Scientist: The target is a RidA/YER057c/UK114 family protein: MSINRISSNPRLSGAVTFADLVFLSGQVPGASTEVGAQTREVLEKIDVLLAEAGSDKDHLLSATIYLKDIGEDFAAMNEAWSAWLTPGQAPTRTTVQAELARPQVRVEITVIAARR

The starting design is a 75-residue minibinder: MEEYIVKGKYKGKDIYVKIIIEDGKAYFAYSEGGPDNFSEIFYEAYLDDDYSDAYIVTVIMPEDKEPLVFRLKKQ

Folding the sequences together gives this model.
Amino acid sequence: MSINRISSNPRLSGAVTFADLVFLSGQVPGASTEVGAQTREVLEKIDVLLAEAGSDKDHLLSATIYLKDIGEDFAAMNEAWSAWLTPGQAPTRTTVQAELARPQVRVEITVIAARR
Amino acid sequence: MEEYIVKGKYKGKDIYVKIIIEDGKAYFAYSEGGPDNFSEIFYEAYLDDDYSDAYIVTVIMPEDKEPLVFRLKKQ
Repeated sequence: MSINRISSNPRLSGAVTFADLVFLSGQVPGASTEVGAQTREVLEKIDVLLAEAGSDKDHLLSATIYLKDIGEDFAAMNEAWSAWLTPGQAPTRTTVQAELARPQVRVEITVIAARR
Repeated sequence: MEEYIVKGKYKGKDIYVKIIIEDGKAYFAYSEGGPDNFSEIFYEAYLDDDYSDAYIVTVIMPEDKEPLVFRLKKQ
């Protein structure tokens, strides 16, 4: 079985495939400022990487969501997340508070998916 | 200068986005009337140039600030 690396640099790959599994690096917003828009931006980045890896959001297995301030941001993040999902296709999910790499970043999401 | 014309979804409808990458910066125009009907007005876009094989570009739509994301294979 081969490992395929998609959208790589010296430190990471945006996506890695192995057999029927797809692993994404954590995605962060670059442009949006409020957490709802940041979440939608992150989810679109996930969509484009999943597609390049031969997957999509209906093949998600697991998601981990990191929030800078879970008390403040959980509701707006969850609204964007729920709107993005196809009904009945939710993955396993963990949501936790964490210090994120840049002060303006309020959300980071990583996923594992199955290939289509 | 690199130029891309890509299709996206905005408010449930297809749109076309022209993305120009020059000197480490990205700009965009969009069209709701087909791939040959772009505005002459360009907006700044966010360029993520971290990957060897593709750019990730986020455009912020001017009307409602909705983000759209495109993966553009490097030429």

How does it sit?

Colleague: The structures and binding effects here are all computed, not measured. Binder strands 4 and 5 lie against the target helix carrying R40, E41, E44, K45, V48 and E52. A binder loop sets Y46 against target G30 and A31, while its residues 50 to 53 meet the target loop around S8.

Scientist: Binder R71, on strand 5, touches target V48, hydrogen-bonds to S7 and forms a salt bridge with E52. Is R71L favourable?

Colleague: Yes, it is predicted to be, and it becomes the current lead. Leucine still rests against target V48 and E52, though the polar links go and binder D53 loses its bonds to target S7. A compact hydrophobic side chain may suit this patch better.

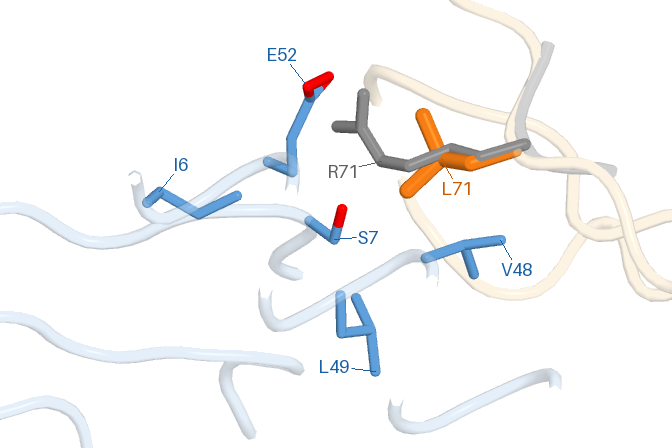
R71L beside target S7, V48, L49 and E52, with the old side chain gray, the new one orange and target residues blue. In every panel, a dashed line is a polar contact in that particular model; the text counts only contacts that most of the models share.

Scientist: Binder loop residue Y51 lies against target S7, S8 and G14. Is Y51D worse than the current lead?

Colleague: Yes, far worse in the prediction. Aspartate only grazes target N9, and binder S52 loses its hydrogen bonds to target S8. The ring probably anchors this loop.

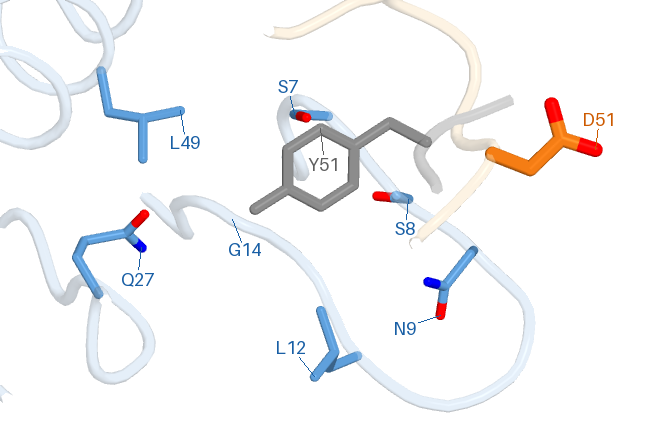
Y51D with target S7, S8, N9 and G14.

Scientist: Binder D53 brushes target S7 and S8, T58 on strand 4 touches target A31 and hydrogen-bonds to E41, and E66 on strand 5 pairs with target R40. What does D53Q/T58N/E66F do?

Colleague: Predicted binding becomes much weaker, with no reliable placement of the binder. Removing the charge opposite target R40 may contribute, but this trial cannot separate the mutations.

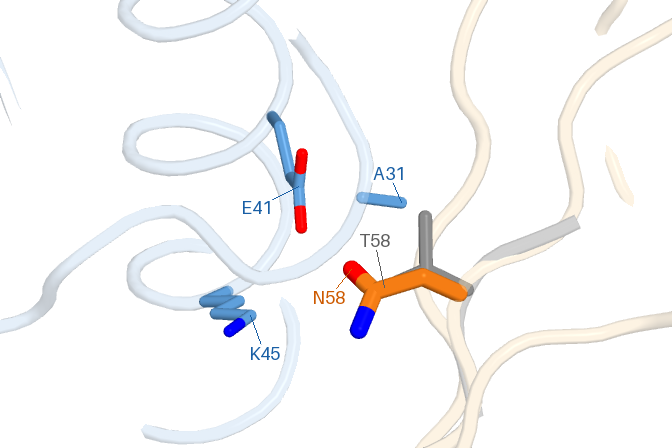
T58N laid onto the earlier design's pose, near target A31, E41 and K45.

Scientist: I'm deciding whether to order L71Y, replacing the leucine against target V48 and E52. Does it bind better or worse?

Colleague: Worse; modelled binding drops. Tyrosine keeps those neighbours, reaches target L49 and hydrogen-bonds to S7. The added contacts don't explain the decline, though the ring may fit less comfortably than leucine.

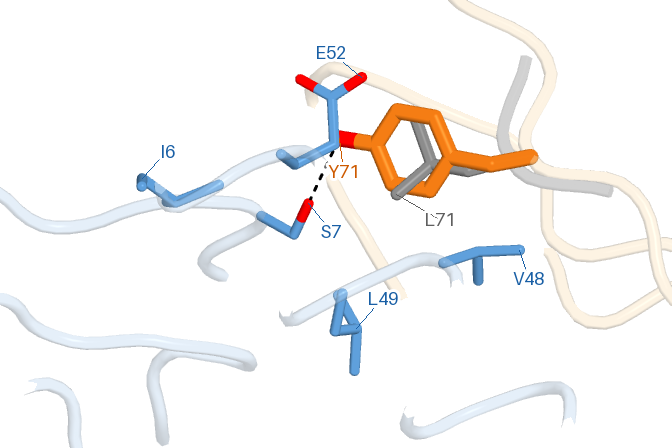
L71Y with target S7, V48, L49 and E52.

Scientist: Binder V6 on strand 1 and S39 in a loop have no lasting target contact, while I60 on strand 4 touches target A31. Is V6A/S39T/I60L going to bind worse?

Colleague: No, it is expected to bind better and becomes the current lead. L60 still meets target A31, and the other two remain uninvolved. Binder D49 gains a salt bridge to target K45 and binder I56 reaches target L49, although binder D48 nears the like-charged target E41 and binder D50 loses its bond to target N9. No single mutation can take the credit.

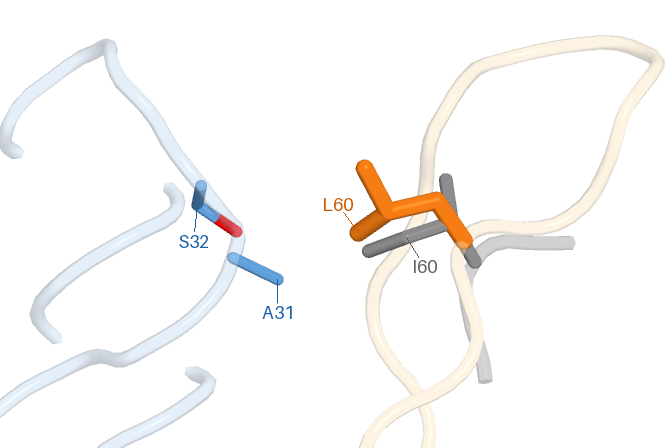
I60L beside target A31 and S32.

Scientist: Binder E66 forms a salt bridge with target R40. Could you say whether E66L is favourable?

Colleague: It is computed to be strongly unfavourable, and no dependable pose emerges. Leucine cannot complement arginine's charge, which suggests the pairing helps position the binder. That also fits the earlier trial containing E66F.

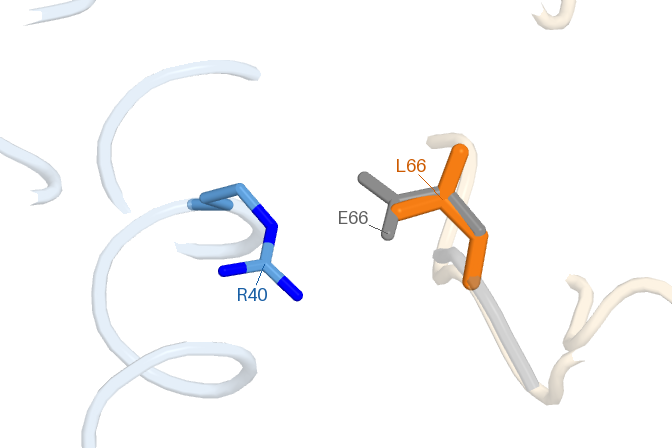
E66L overlaid on the earlier design's pose, beside target R40.

Scientist: Binder Y51 covers target S7, S8 and G14, and binder S52 bonds backbone to backbone with target S8. Is Y51F/S52D worse than the current lead?

Colleague: No, it is predicted to be better, so both mutations carry forward. Those contacts persist, and binder D50 regains its backbone bond to target N9, while the bridge from binder D49 to target K45 goes. The tyrosine hydroxyl looks dispensable, but either mutation could supply the gain.

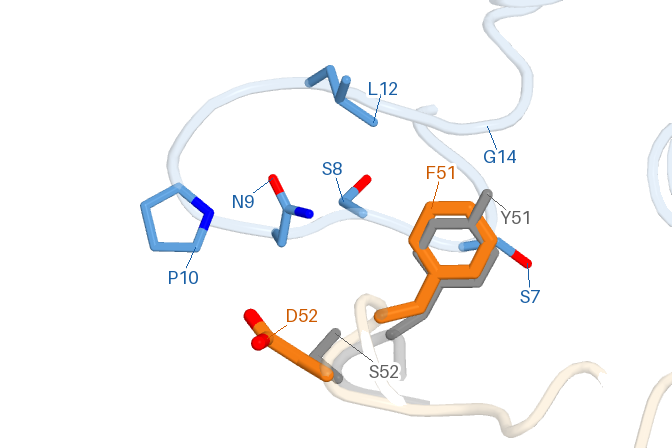
Y51F/S52D with target S7, S8, N9 and G14.

Scientist: Binder P67, on strand 5, rests against target E41. What consequence does P67N have?

Colleague: Modelled binding becomes much weaker. Asparagine hydrogen-bonds to target S32 and the A37 backbone, but neighbouring binder E66 loses target R40. The new bonds apparently cannot replace the local geometry that proline supports.

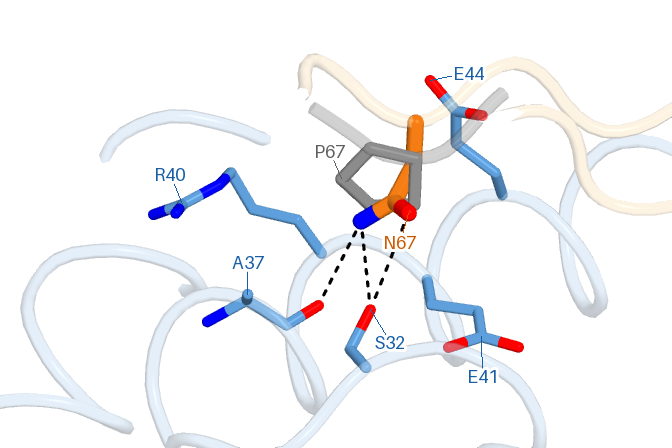
P67N with target S32, A37, R40 and E41.

Scientist: Suppose I order P67L, replacing that same proline against target E41. Better or worse?

Colleague: Much worse, by prediction. Leucine touches target R40 and E41, but binder T58 loses its hydrogen bond to target E41 and binder L60 leaves target A31. With polar and hydrophobic replacements both costly, proline's compact, rigid ring is probably what matters.

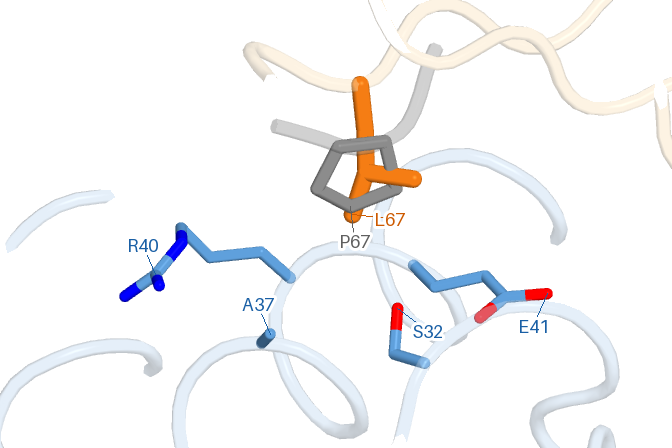
P67L with target S32, A37, R40 and E41.

Scientist: Binder F51 sits against target S7, S8 and G14. Is F51D going to bind worse?

Colleague: Yes, it is expected to bind far worse. Aspartate hydrogen-bonds to target S7 but gives up S8 and G14. As with Y51D, a small charged group seems a poor substitute for a broad ring over these small residues.

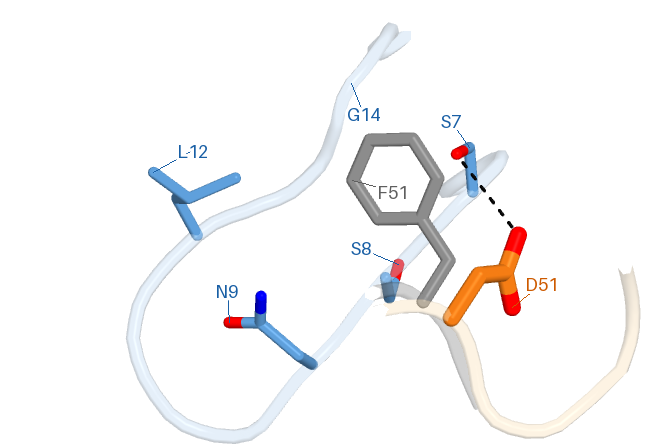
F51D with target S7, S8, L12 and G14.

Scientist: Binder T58 touches target A31 and hydrogen-bonds to E41. Is T58K a favourable change?

Colleague: No, it is predicted to be very unfavourable. Lysine forms a salt bridge with target E44 instead, while binder Y46 and L60 both lose target A31. Its length probably disturbs the close fit, despite the complementary charge.

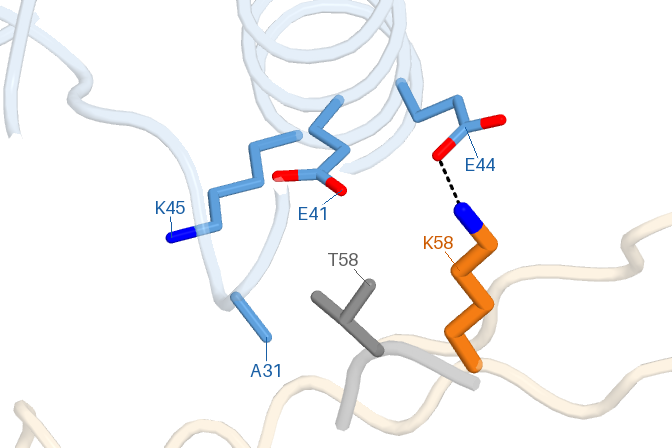
T58K with target A31, E41, E44 and K45.

Scientist: Binder loop residues D50 and D52 hydrogen-bond through their backbones to target N9 and S8, respectively. Is D50S/D52T worse?

Colleague: No, predicted binding is comparable, and the current lead stays. Both bonds survive. Because they use the binder's main chain, these positions plausibly tolerate various small polar side chains.

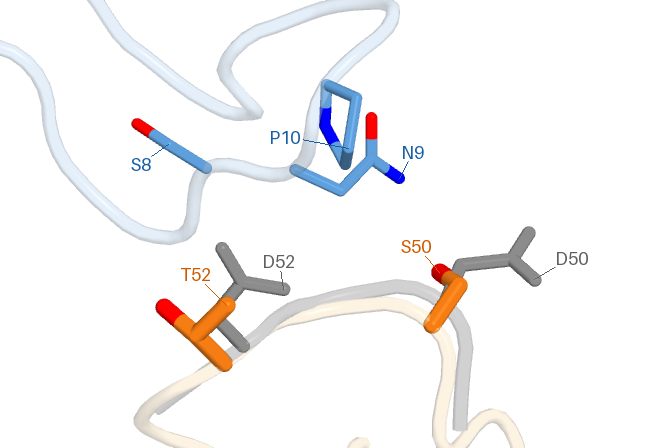
D50S/D52T beside target S8, N9 and P10.

Scientist: Binder V69, on strand 5, lies against target E44 and K45, with a backbone hydrogen bond to E44. What does V69I do to binding?

Colleague: Computed binding weakens sharply. Isoleucine reaches target V48, but the backbone bond disappears, as do the links from binder T58 and E66 to target E41 and R40. One extra carbon may be enough to push the strands out of alignment with the helix.

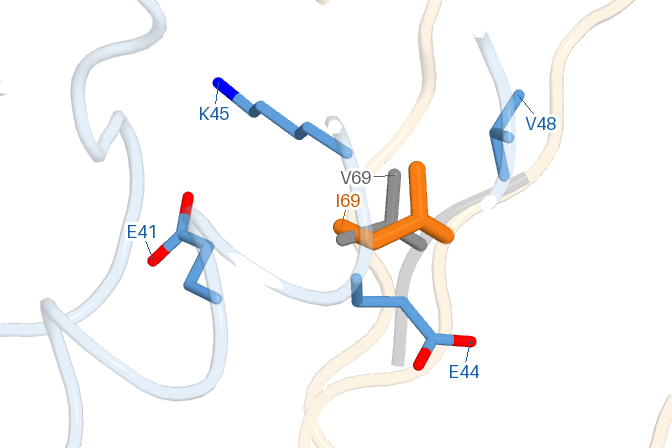
V69I with target E41, E44, K45 and V48.

Scientist: I'm considering L60F, where the binder's leucine touches target A31. Does it bind better or worse than the current lead?

Colleague: Worse; predicted binding falls a long way. Phenylalanine still meets target A31, but binder T58 loses both that residue and its hydrogen bond to target E41. The ring is probably too bulky for a spot that accommodates isoleucine or leucine.

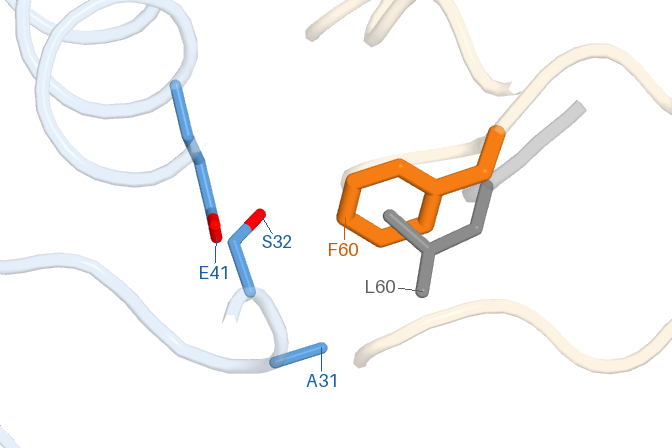
L60F beside target A31, S32 and E41.

Scientist: Binder Y46 contacts target G30 and A31, and binder L71 contacts target V48 and E52. Will Y46V/L71A bind worse?

Colleague: Yes, far worse as modelled. Valine keeps only target A31, and alanine hardly reaches V48 or E52. Both mutations remove contact surface, a likely cause, though their shares of the loss are unknown.

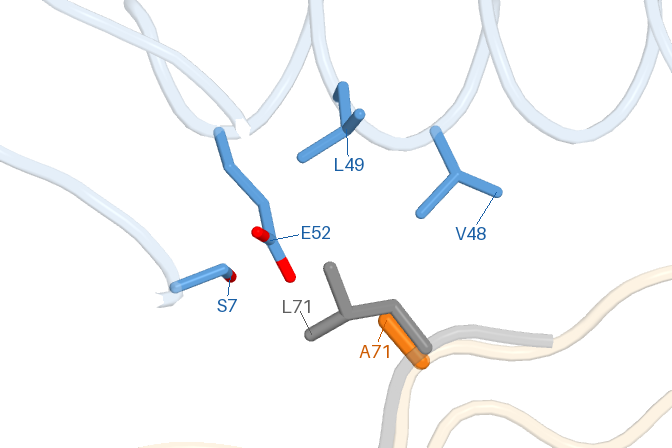
L71A with target S7, V48, L49 and E52.

Scientist: Binder I56, on strand 4, leans on target K45. Would I56E be favourable?

Colleague: No, the prediction is strongly unfavourable and gives no trustworthy pose. Glutamate might look like a partner for lysine, but lysine also has a long hydrocarbon stem, and target V48 is close. I infer that this position needs a nonpolar surface.

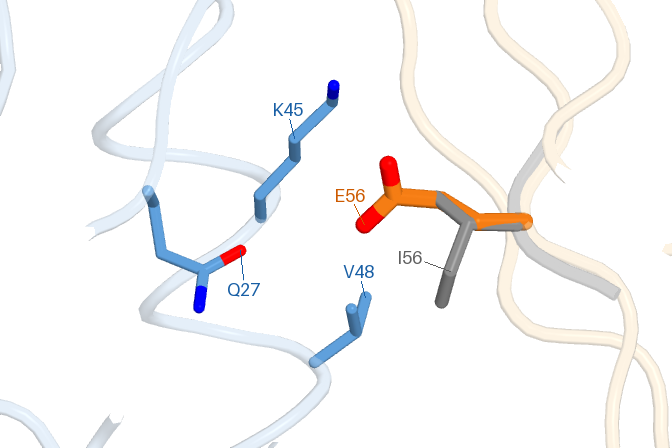
I56E placed on the earlier design's pose, near target Q27, K45 and V48.

Scientist: In the binder, loop residue D48 grazes target K45, F51 covers target S7, S8 and G14, and K73 on strand 5 pairs with target E52. Is D48E/F51A/K73H worse than the current lead?

Colleague: Yes, it is predicted to be far worse, with no convincing bound arrangement. Losing the ring at 51 is a plausible cause, given the aspartate trials, but histidine would probably weaken the salt bridge too. The effects cannot be separated.

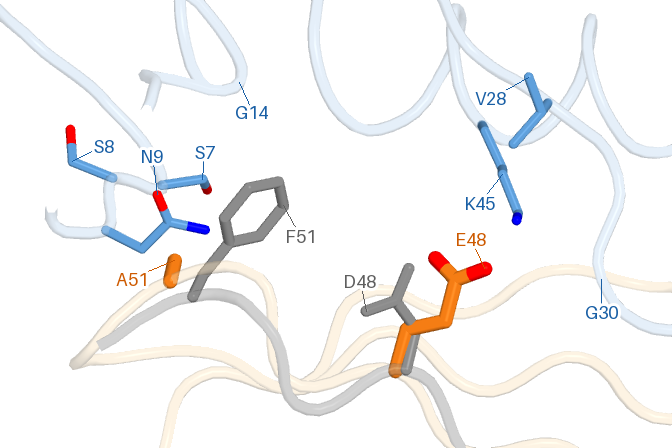
D48E/F51A laid onto the earlier design's pose, with target S7, S8, G14, G30 and K45.

Scientist: Binder loop residue L47 makes no consistent contact with the target. What consequence does L47D have?

Colleague: Predicted binding becomes stronger, making this the current lead. D47 has no consistent target contact either, but neighbouring D48 now touches target G30 and forms salt bridges with K45 and R102. Binder Y46 gives up target G30, and binder I56 gives up target K45. The benefit seems indirect, perhaps from a loop rearrangement that presents D48 to the target's positive charges.

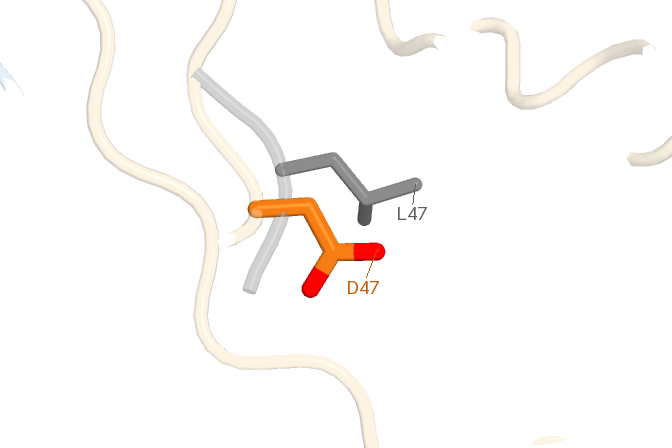
L47D, with no target residue close enough to be drawn.

Scientist: Which design is best overall?

Colleague: The one carrying V6A/S39T/L47D/Y51F/S52D/I60L/R71L. It is predicted to bind far better than the starting design, and its interface is modelled with confidence.

Its sequence is: MEEYIAKGKYKGKDIYVKIIIEDGKAYFAYSEGGPDNFTEIFYEAYDDDDFDDAYIVTVLMPEDKEPLVFLLKKQ

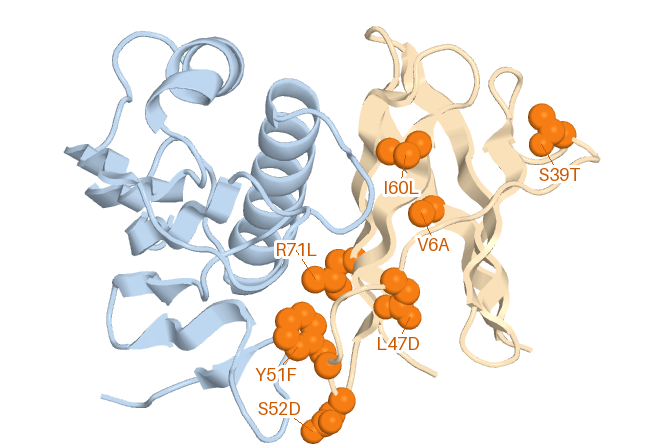
The whole final complex, with the target pale blue, the binder pale orange and side chains that differ from the start as orange spheres.

Scientist: What does this target want from a binder?

Colleague: In the binder's loop, the predictions favour an aromatic ring at 51, where phenylalanine ends up against target S7, S8, L12 and G14. Binder positions 50 and 52 supply backbone hydrogen bonds and accept the small polar residues tried. Aspartate is preferred to leucine at 47, with binder D48 facing target K45 and R102, and binder D49 also pairing with target K45. Binder Y46 stays against target A31, though it is never changed alone.

Along the strands, they favour a close fit from modest side chains. On strand 4, that means hydrophobic I56 near target L49, T58 bonding to target E41, and an aliphatic residue at 60 against target A31. On strand 5, it means P67 against target R40 and E41, V69 with its backbone bonded to target E44, and leucine at 71 over target V48. Complementary charges flank this stretch, with binder E66 opposite target R40 and binder K73 opposite target E52.

The predictions argue against removing the ring at 51, the acid at 66 or the proline at 67, putting glutamate at 56, and using larger side chains at 58, 60, 69 or 71. A new contact often comes at the expense of established ones, so judge each mutation by what happens across the whole interface.